Supplementary Note: Residue swaps in a nanobody directed at a Legionella HIT family hydrolase

The target is a diadenosine tetraphosphate (Ap4A) hydrolase-like HIT family hydrolase from Legionella.

Target sequence: MSFIVDPRIVSTCIELGDWSLSRVFLKNNADYPWLILVPRVDNIQDLDQLPQELQHTLMDEISRLSTLVRDYFTPDKINVATLGNIVSQLHVHVVARFTNDRLWPHGIWQDVQPSPSREENTRQTLVEELRIRINSFIVPENQV

Starting nanobody, the first template, numbered sequentially along the chain: EVQLVESGGGLVQAGGSLRLSCVASGITISGRRLAWYRQPPGNERDWVATITQVWTMYADSVKGRFTVSRDNAKNTLYLQMNSLEPEDTATYYCWDAKDKIWGQGTLVTVSS

This is the structural model for those sequences.
Amino acid sequence: MSFIVDPRIVSTCIELGDWSLSRVFLKNNADYPWLILVPRVDNIQDLDQLPQELQHTLMDEISRLSTLVRDYFTPDKINVATLGNIVSQLHVHVVARFTNDRLWPHGIWQDVQPSPSREENTRQTLVEELRIRINSFIVPENQV
Amino acid sequence: EVQLVESGGGLVQAGGSLRLSCVASGITISGRRLAWYRQPPGNERDWVATITQVWTMYADSVKGRFTVSRDNAKNTLYLQMNSLEPEDTATYYCWDAKDKIWGQGTLVTVSS
């Protein structure tokens, strides 16, 4: 009945809101603007296991999130990946990357170092602003 | 004509603090990715800090000591430098990522 997000995602991330398919999270990591989509479908580990229509919906949400991340963080690059070797529940990483970030030009997926904390007020402002953008996003209708 | 003008440099003893300013004209800094770089005497320009609308990043050598910030009403970027060390001696530049414009720089000298 209810969809349950893996506790390891819940414990390391801040929930931002729900889109039609996915729950959107901000990973608690001060080194990278790191967002995660968790499609709300039970017992799915990999992309091919989603019904085809939901695969298309997920891709639309990845694209929407990537646009939001580009506009908000103004990165040099956006990295998108699904791995699942530790947390097997299907989730998609969408990460803003900068040429000066710590692991550039390499992927960040193997970085297990503890993230340094940001100031509490700065983190709260970020979360509030992202929640507004995530929950205010409306697909534009055809317009004249 | 985008212009970036740094100020606030000077001579300071080790352990001291300075606050640098970078005033922008010809653009509105809101929503822009801006950065501080520094060039030690006889060396190449090194990245110090970056600020976007809400995201900040720092070089490892300055983490915990330097804070980048902005005041959109004054169209000004700041760098608060605390616990200064002689290795921080450099000319400091602000930089705008969109138009790739550098300021003229402000000299910071940290005496031992």

The structures and binding effects described here are computed, and however plausible they look, none has been measured.

1. The first design carried the swap T52Y in CDR2 of the nanobody. Thr52 had packed against two aromatic residues of the target, Phe73 at a helix and Phe98 in a loop. The design came out far behind the template in the prediction, and the template was kept. The model did not settle on a reliable placement for Tyr52, so no new contacts can be read. Tyrosine is much larger than threonine, and the likeliest reason is that the space facing the two phenylalanines was too small for it.

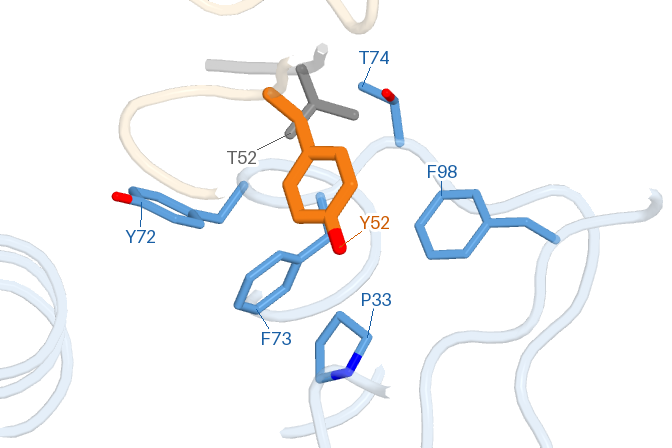
Close-up of T52Y, with the old side chain in gray, the new one in orange and target residues Pro33, Tyr72, Phe73, Thr74 and Phe98 in blue. Dashes in these pictures mark polar contacts in a single prediction; the description keeps to bonds found in a majority of the models.

2. The next design tested T50V, also in CDR2. Thr50 sat at the margin of the interface, making only slight contact with the target's Asn100. In the prediction this swap fell far behind the template, which stayed unchanged. The pose was too uncertain to show what Val50 would touch. Valine is close to threonine in size but has no hydroxyl group, so the loss of polarity may have mattered. The slight contact with Asn100 does not explain so large an effect.

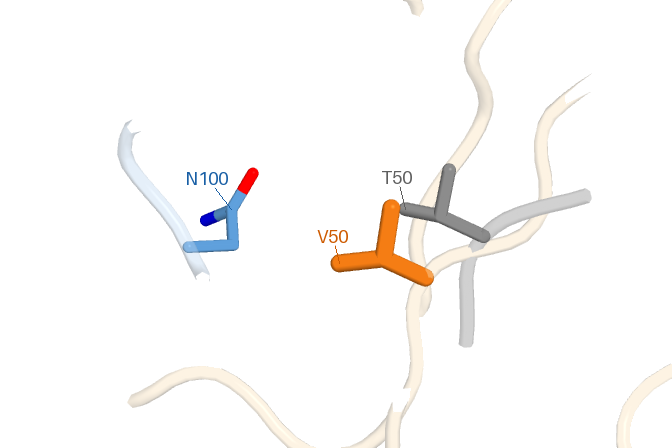
Close-up of T50V beside target residue Asn100.

3. This design replaced a large aromatic residue of CDR2 with an acid, W55E. Trp55 had the broadest contact of any binder residue, lying against Ala30, Tyr32, Pro33, Phe73 and Leu126 of the target. The prediction placed the design far behind, and Trp55 was retained in the template. No dependable pose was found for Glu55. The surroundings are mostly nonpolar and aromatic, so a smaller, negatively charged side chain probably could not replace the buried surface that tryptophan supplied.

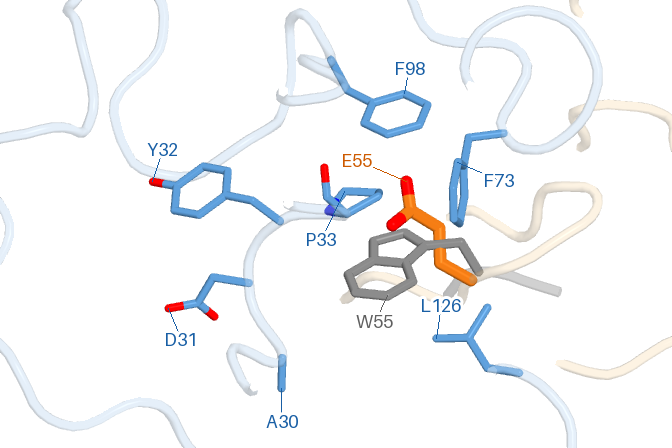
Close-up of W55E laid onto the pose of the earlier design, with target residues Ala30, Asp31, Tyr32, Pro33, Phe73, Phe98 and Leu126.

4. In CDR1, the swap R33V was made. Arg33 had three roles at once: its side chain hydrogen-bonded to the backbone of the target's Thr74, formed a salt bridge with Asp76 and packed against Phe98. The valine design was predicted to be far behind the template, so Arg33 stayed. Val33 had no trustworthy placement. An uncharged, nonpolar side chain can neither pair with Asp76 nor offer a hydrogen bond to Thr74, which probably accounts for the drop.

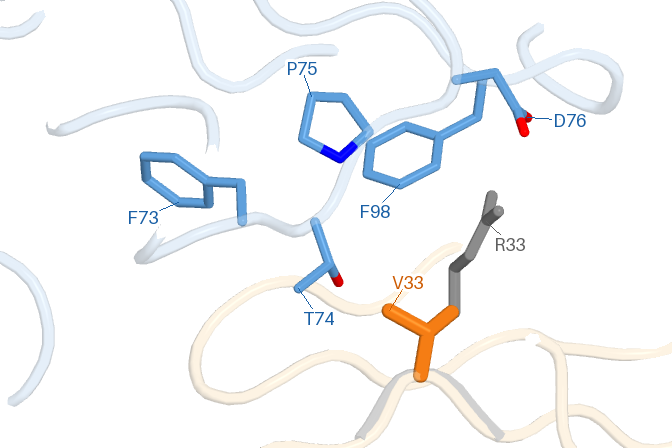
Close-up of R33V laid onto the pose of the earlier design, with target residues Phe73, Thr74, Pro75, Asp76 and Phe98.

5. The swap T56K introduced a positive charge near the end of CDR2. Thr56 had made only marginal contact with Arg118 of the target. The design came out level with the template in the prediction, and the template was not changed. Lys56 held no lasting contact with the target. Lysine and Arg118 carry the same charge, so no attraction between them would be expected, and the long side chain probably stayed in solvent at little cost or benefit.

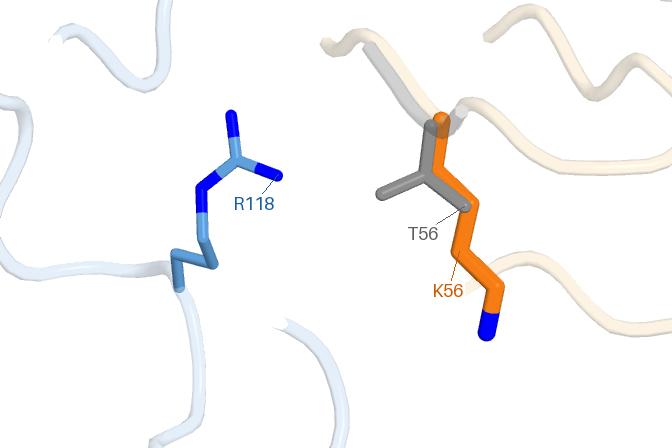
Close-up of T56K near target residue Arg118.

6. A second swap at the CDR1 arginine, R33K, kept the positive charge but changed the group that carries it. The residue being replaced still bonded to the Thr74 backbone, paired with Asp76 and lay against Phe98. Far behind the template was again where the prediction put the design, and Arg33 was kept. Lys33 had no confident position. Since lysine is also positively charged, charge alone seems not to be enough here; arginine's larger head group, with more hydrogen-bonding capacity, may be what the site needs.

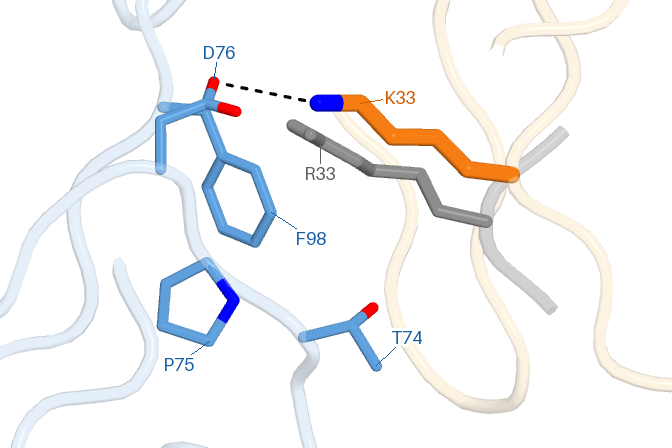
Close-up of R33K with target residues Thr74, Pro75, Asp76 and Phe98.

7. The swap V54H placed a polar aromatic residue in CDR2. Val54 had packed against Tyr72 and Phe73 of the target. This design came out ahead in the prediction, and His54 was carried forward in the template. The new side chain hydrogen-bonded to Tyr72 while still packing against it, although its contact with Phe73 was lost. Nearby, Thr52 gave up its packing on Phe98 and Trp55 its packing on Leu126. Histidine can both stack and hydrogen-bond, which valine cannot, and this probably outweighed the losses.

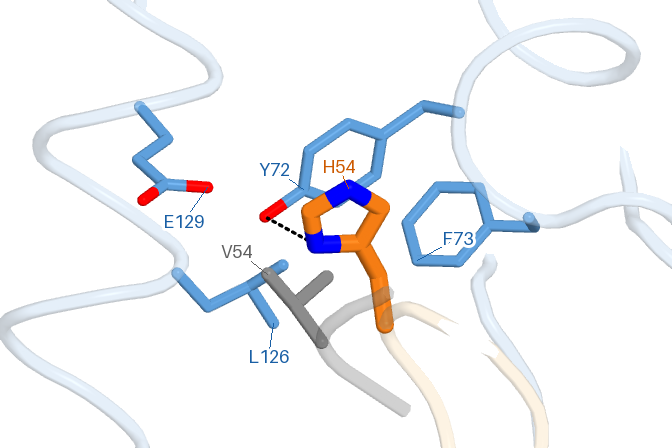
Close-up of V54H with target residues Tyr72, Phe73, Leu126 and Glu129.

8. With His54 in place, the swap R33F was made in CDR1. Arg33 continued to hold the Thr74 backbone, Asp76 and Phe98. The prediction had the phenylalanine design far behind, and the template kept its arginine. Phe33 could not be placed with confidence. An aromatic ring might suit Phe98, but it has no charge for Asp76 and no hydrogen bond for Thr74, so the loss of those polar contacts is the likelier explanation.

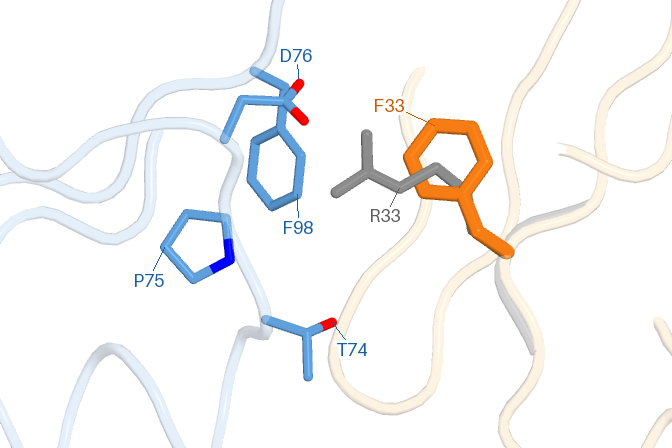
Close-up of R33F laid onto the pose of the earlier design, with target residues Thr74, Pro75, Asp76 and Phe98.

9. The design with T52E put an acid at the CDR2 position facing the two target phenylalanines. After the change to His54, Thr52 had only light contact with Phe73, Thr74 and Phe98. Even so, the swap came out far behind the template in the prediction, and Thr52 remained. Glu52 had no reliable pose. Glutamate is larger than threonine and negatively charged, and neither property is likely to suit a small space beside aromatic rings.

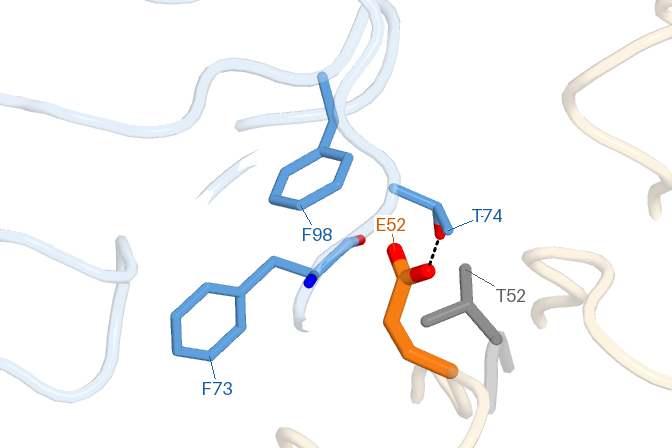
Close-up of T52E with target residues Phe73, Thr74 and Phe98.

10. W55D tested the shorter of the two acids at the CDR2 tryptophan. In this template Trp55 packed against Ala30, Tyr32, Pro33, Phe73, Phe98 and Arg118 of the target. The design was far behind in the prediction, so the tryptophan stayed. The model gave no firm position for Asp55. An attraction to Arg118 is conceivable for an acid, but it would hardly make up for the broad nonpolar contact that was removed.

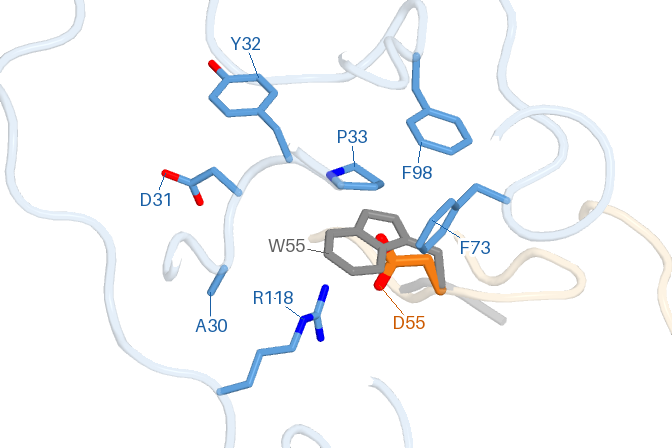
Close-up of W55D laid onto the pose of the earlier design, with target residues Ala30, Tyr32, Pro33, Phe73, Phe98 and Arg118 among those drawn.

11. R33V was made a second time, now with His54 in the template. Arg33 had the same contacts as before: the Thr74 backbone, Asp76 and Phe98. As on the starting nanobody, the swap came out far behind in the prediction, and Arg33 was retained. Val33 was again left without a clear placement. The improved neighbor at position 54 evidently did not compensate, which fits the inference that the charge and hydrogen bonding of Arg33 are needed in their own right.

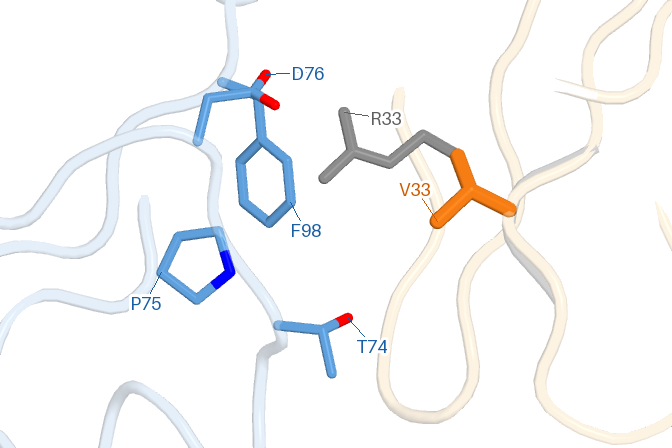
Close-up of R33V, on the template with His54, laid onto the pose of the earlier design, with target residues Thr74, Pro75, Asp76 and Phe98.

12. A more conservative change at the tryptophan, W55F, kept an aromatic ring but a smaller one. Trp55 had touched Ala30, Tyr32, Pro33, Phe73, Phe98 and Arg118. The phenylalanine design still came out far behind the template in the prediction, and the swap was not adopted. Phe55 kept its packing on Tyr32, Pro33 and Phe98 but no longer packed against Ala30, Phe73 or Arg118. The smaller ring probably covers too little of the target surface.

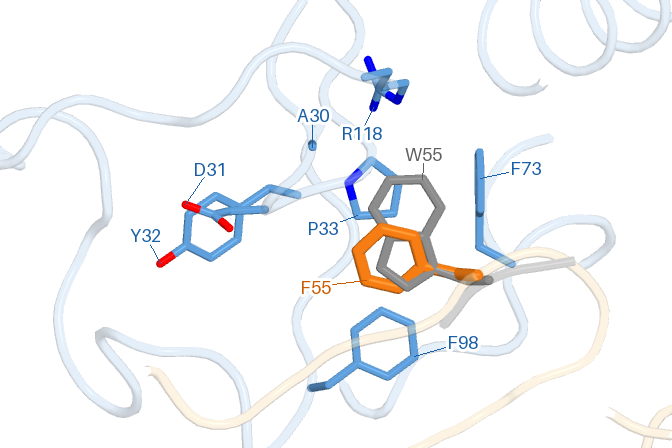
Close-up of W55F with target residues Ala30, Asp31, Tyr32, Pro33, Phe73, Phe98 and Arg118.

13. M57I exchanged one nonpolar CDR2 side chain for another. Met57 had packed against Phe98 and Asn100 in neighboring loop positions of the target. The prediction set this design far behind the template, which kept its methionine. Ile57 had no confident pose. The two residues are similarly nonpolar, so the difference more likely lies in shape: methionine is long and flexible, whereas isoleucine is shorter and branched. The contacts alone do not settle the point.

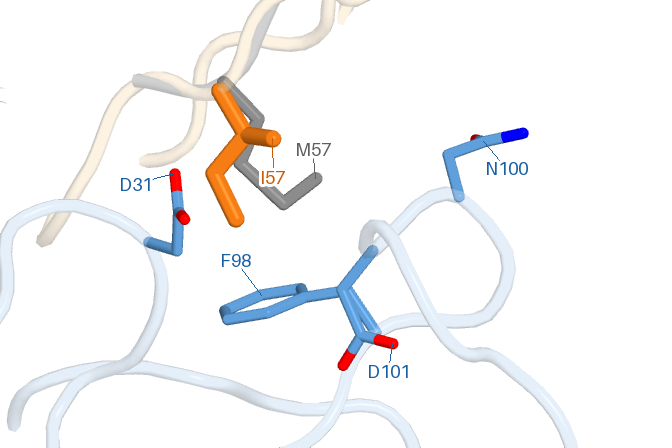
Close-up of M57I laid onto the pose of the earlier design, with target residues Asp31, Phe98, Asn100 and Asp101.

14. The swap A97K was made in CDR3. Ala97 had no steady contact with the target. The design came out ahead of the template in the prediction, and Lys97 was carried forward together with His54. The new lysine formed a salt bridge with Asp76, the same acid that Arg33 engages from CDR1. The attraction between opposite charges is the simplest explanation, at a position that had previously contributed nothing directly.

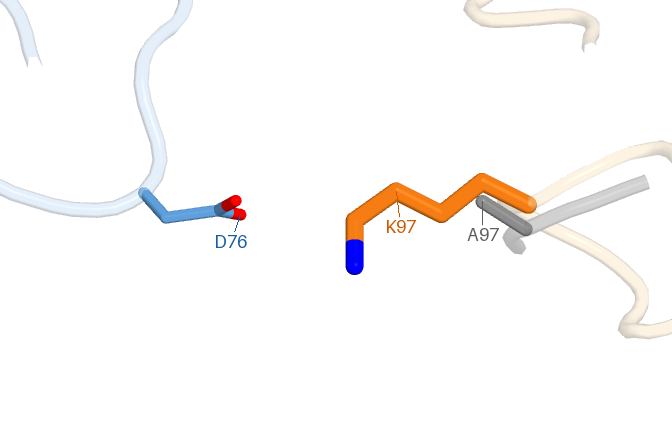
Close-up of A97K with target residue Asp76.

15. T52V returned to the CDR2 position beside the target phenylalanines. Thr52 had only grazed Phe73, Thr74 and Phe98. In the prediction the valine design came out far ahead, and Val52 joined His54 and Lys97 in the template. Val52 packed against Phe73. Around it, Arg33 gained packing on Thr74 and Gln53 on Tyr72, while His54 left Tyr72 for Thr125 and Trp55 lost Phe98. Valine is about the size of threonine but nonpolar, which probably suits the phenylalanine; the rearranged neighbors may also have contributed.

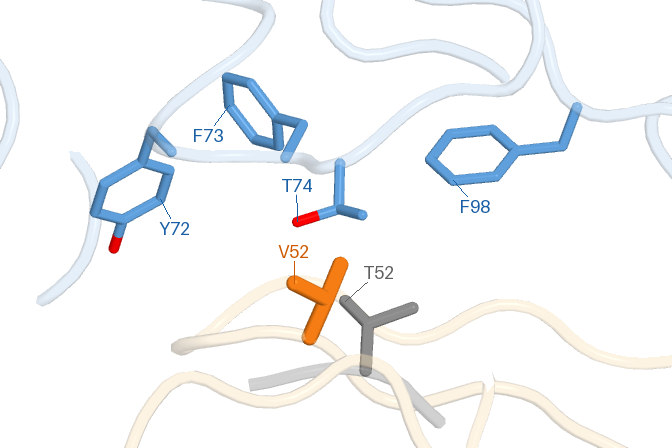
Close-up of T52V with target residues Tyr72, Phe73, Thr74 and Phe98.

16. W55Y tried the remaining common aromatic side chain at the tryptophan position. Trp55 now packed against Ala30, Asp31, Tyr32, Pro33, Phe73, Arg118 and Leu126. The design came out behind in the prediction, though not far behind, and Trp55 was kept. Tyr55 retained all of these contacts except Ala30. Elsewhere, Val52 and Gln53 gained contacts, but Arg33 lost Thr74, His54 lost Glu129 and Lys63 lost its salt bridge with Asp31. Tyrosine's smaller ring system may be only a partial substitute.

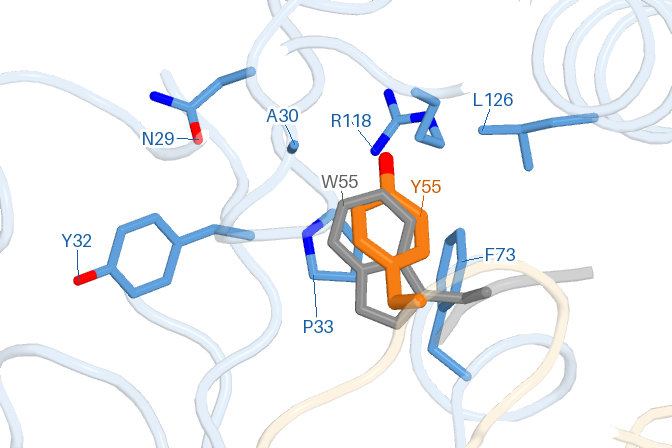
Close-up of W55Y with target residues Asn29, Ala30, Tyr32, Pro33, Phe73, Arg118 and Leu126.

17. T56F placed a large aromatic residue near the end of CDR2. Thr56 had no steady contact with the target in this template. The design matched the template in the prediction, so Thr56 was left in place. Phe56 did pack against Thr122, a helix residue of the target. A single contact with a small, partly polar side chain probably adds little, and an extra contact was not by itself an improvement.

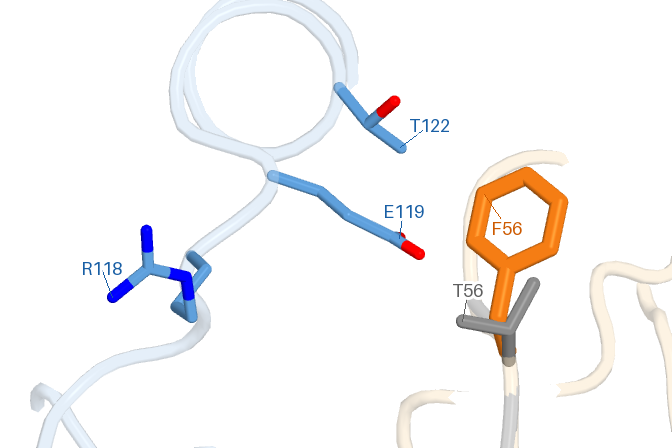
Close-up of T56F with target residues Arg118, Glu119 and Thr122.

The overall best design was therefore the template carrying V54H, A97K and T52V, which came out far ahead of the starting nanobody in the prediction.

Final sequence: EVQLVESGGGLVQAGGSLRLSCVASGITISGRRLAWYRQPPGNERDWVATIVQHWTMYADSVKGRFTVSRDNAKNTLYLQMNSLEPEDTATYYCWDKKDKIWGQGTLVTVSS

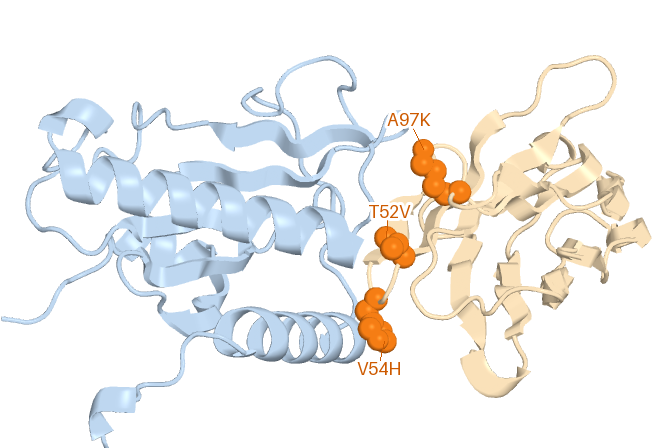
The whole final complex, with the target in pale blue, the binder in pale orange and the side chains that differ from the start shown as orange spheres.

What this target wants from a binder, as far as the predictions go, is a broad aromatic contact beside a well-anchored charge. Position 55 favored tryptophan: tyrosine was behind, phenylalanine far behind, and both acids far behind, so a large aromatic surface against Tyr32, Pro33 and Phe73 is preferred and a negative charge is best avoided. Position 33 favored arginine, which reaches the Thr74 backbone, Asp76 and Phe98; lysine, valine and phenylalanine all came out far behind.

Position 52 favored a small nonpolar side chain. Valine was far ahead of threonine, while tyrosine and glutamate were far behind, which argues against bulk or charge next to Phe73. Histidine at position 54 was favored over valine, but its partners shifted from Tyr72 to Thr125, Leu126 and Glu129 as the design changed, so its exact role is less certain. Lysine at position 97 was favored for its salt bridge with Asp76, an acid that can evidently serve both Lys97 and Arg33.

Methionine at position 57 and threonine at position 50 are best left alone on this evidence, although each was tested with only one replacement and the reasons remain unclear. Position 56 tolerated both lysine and phenylalanine without benefit, and offers little to gain from either charge or bulk.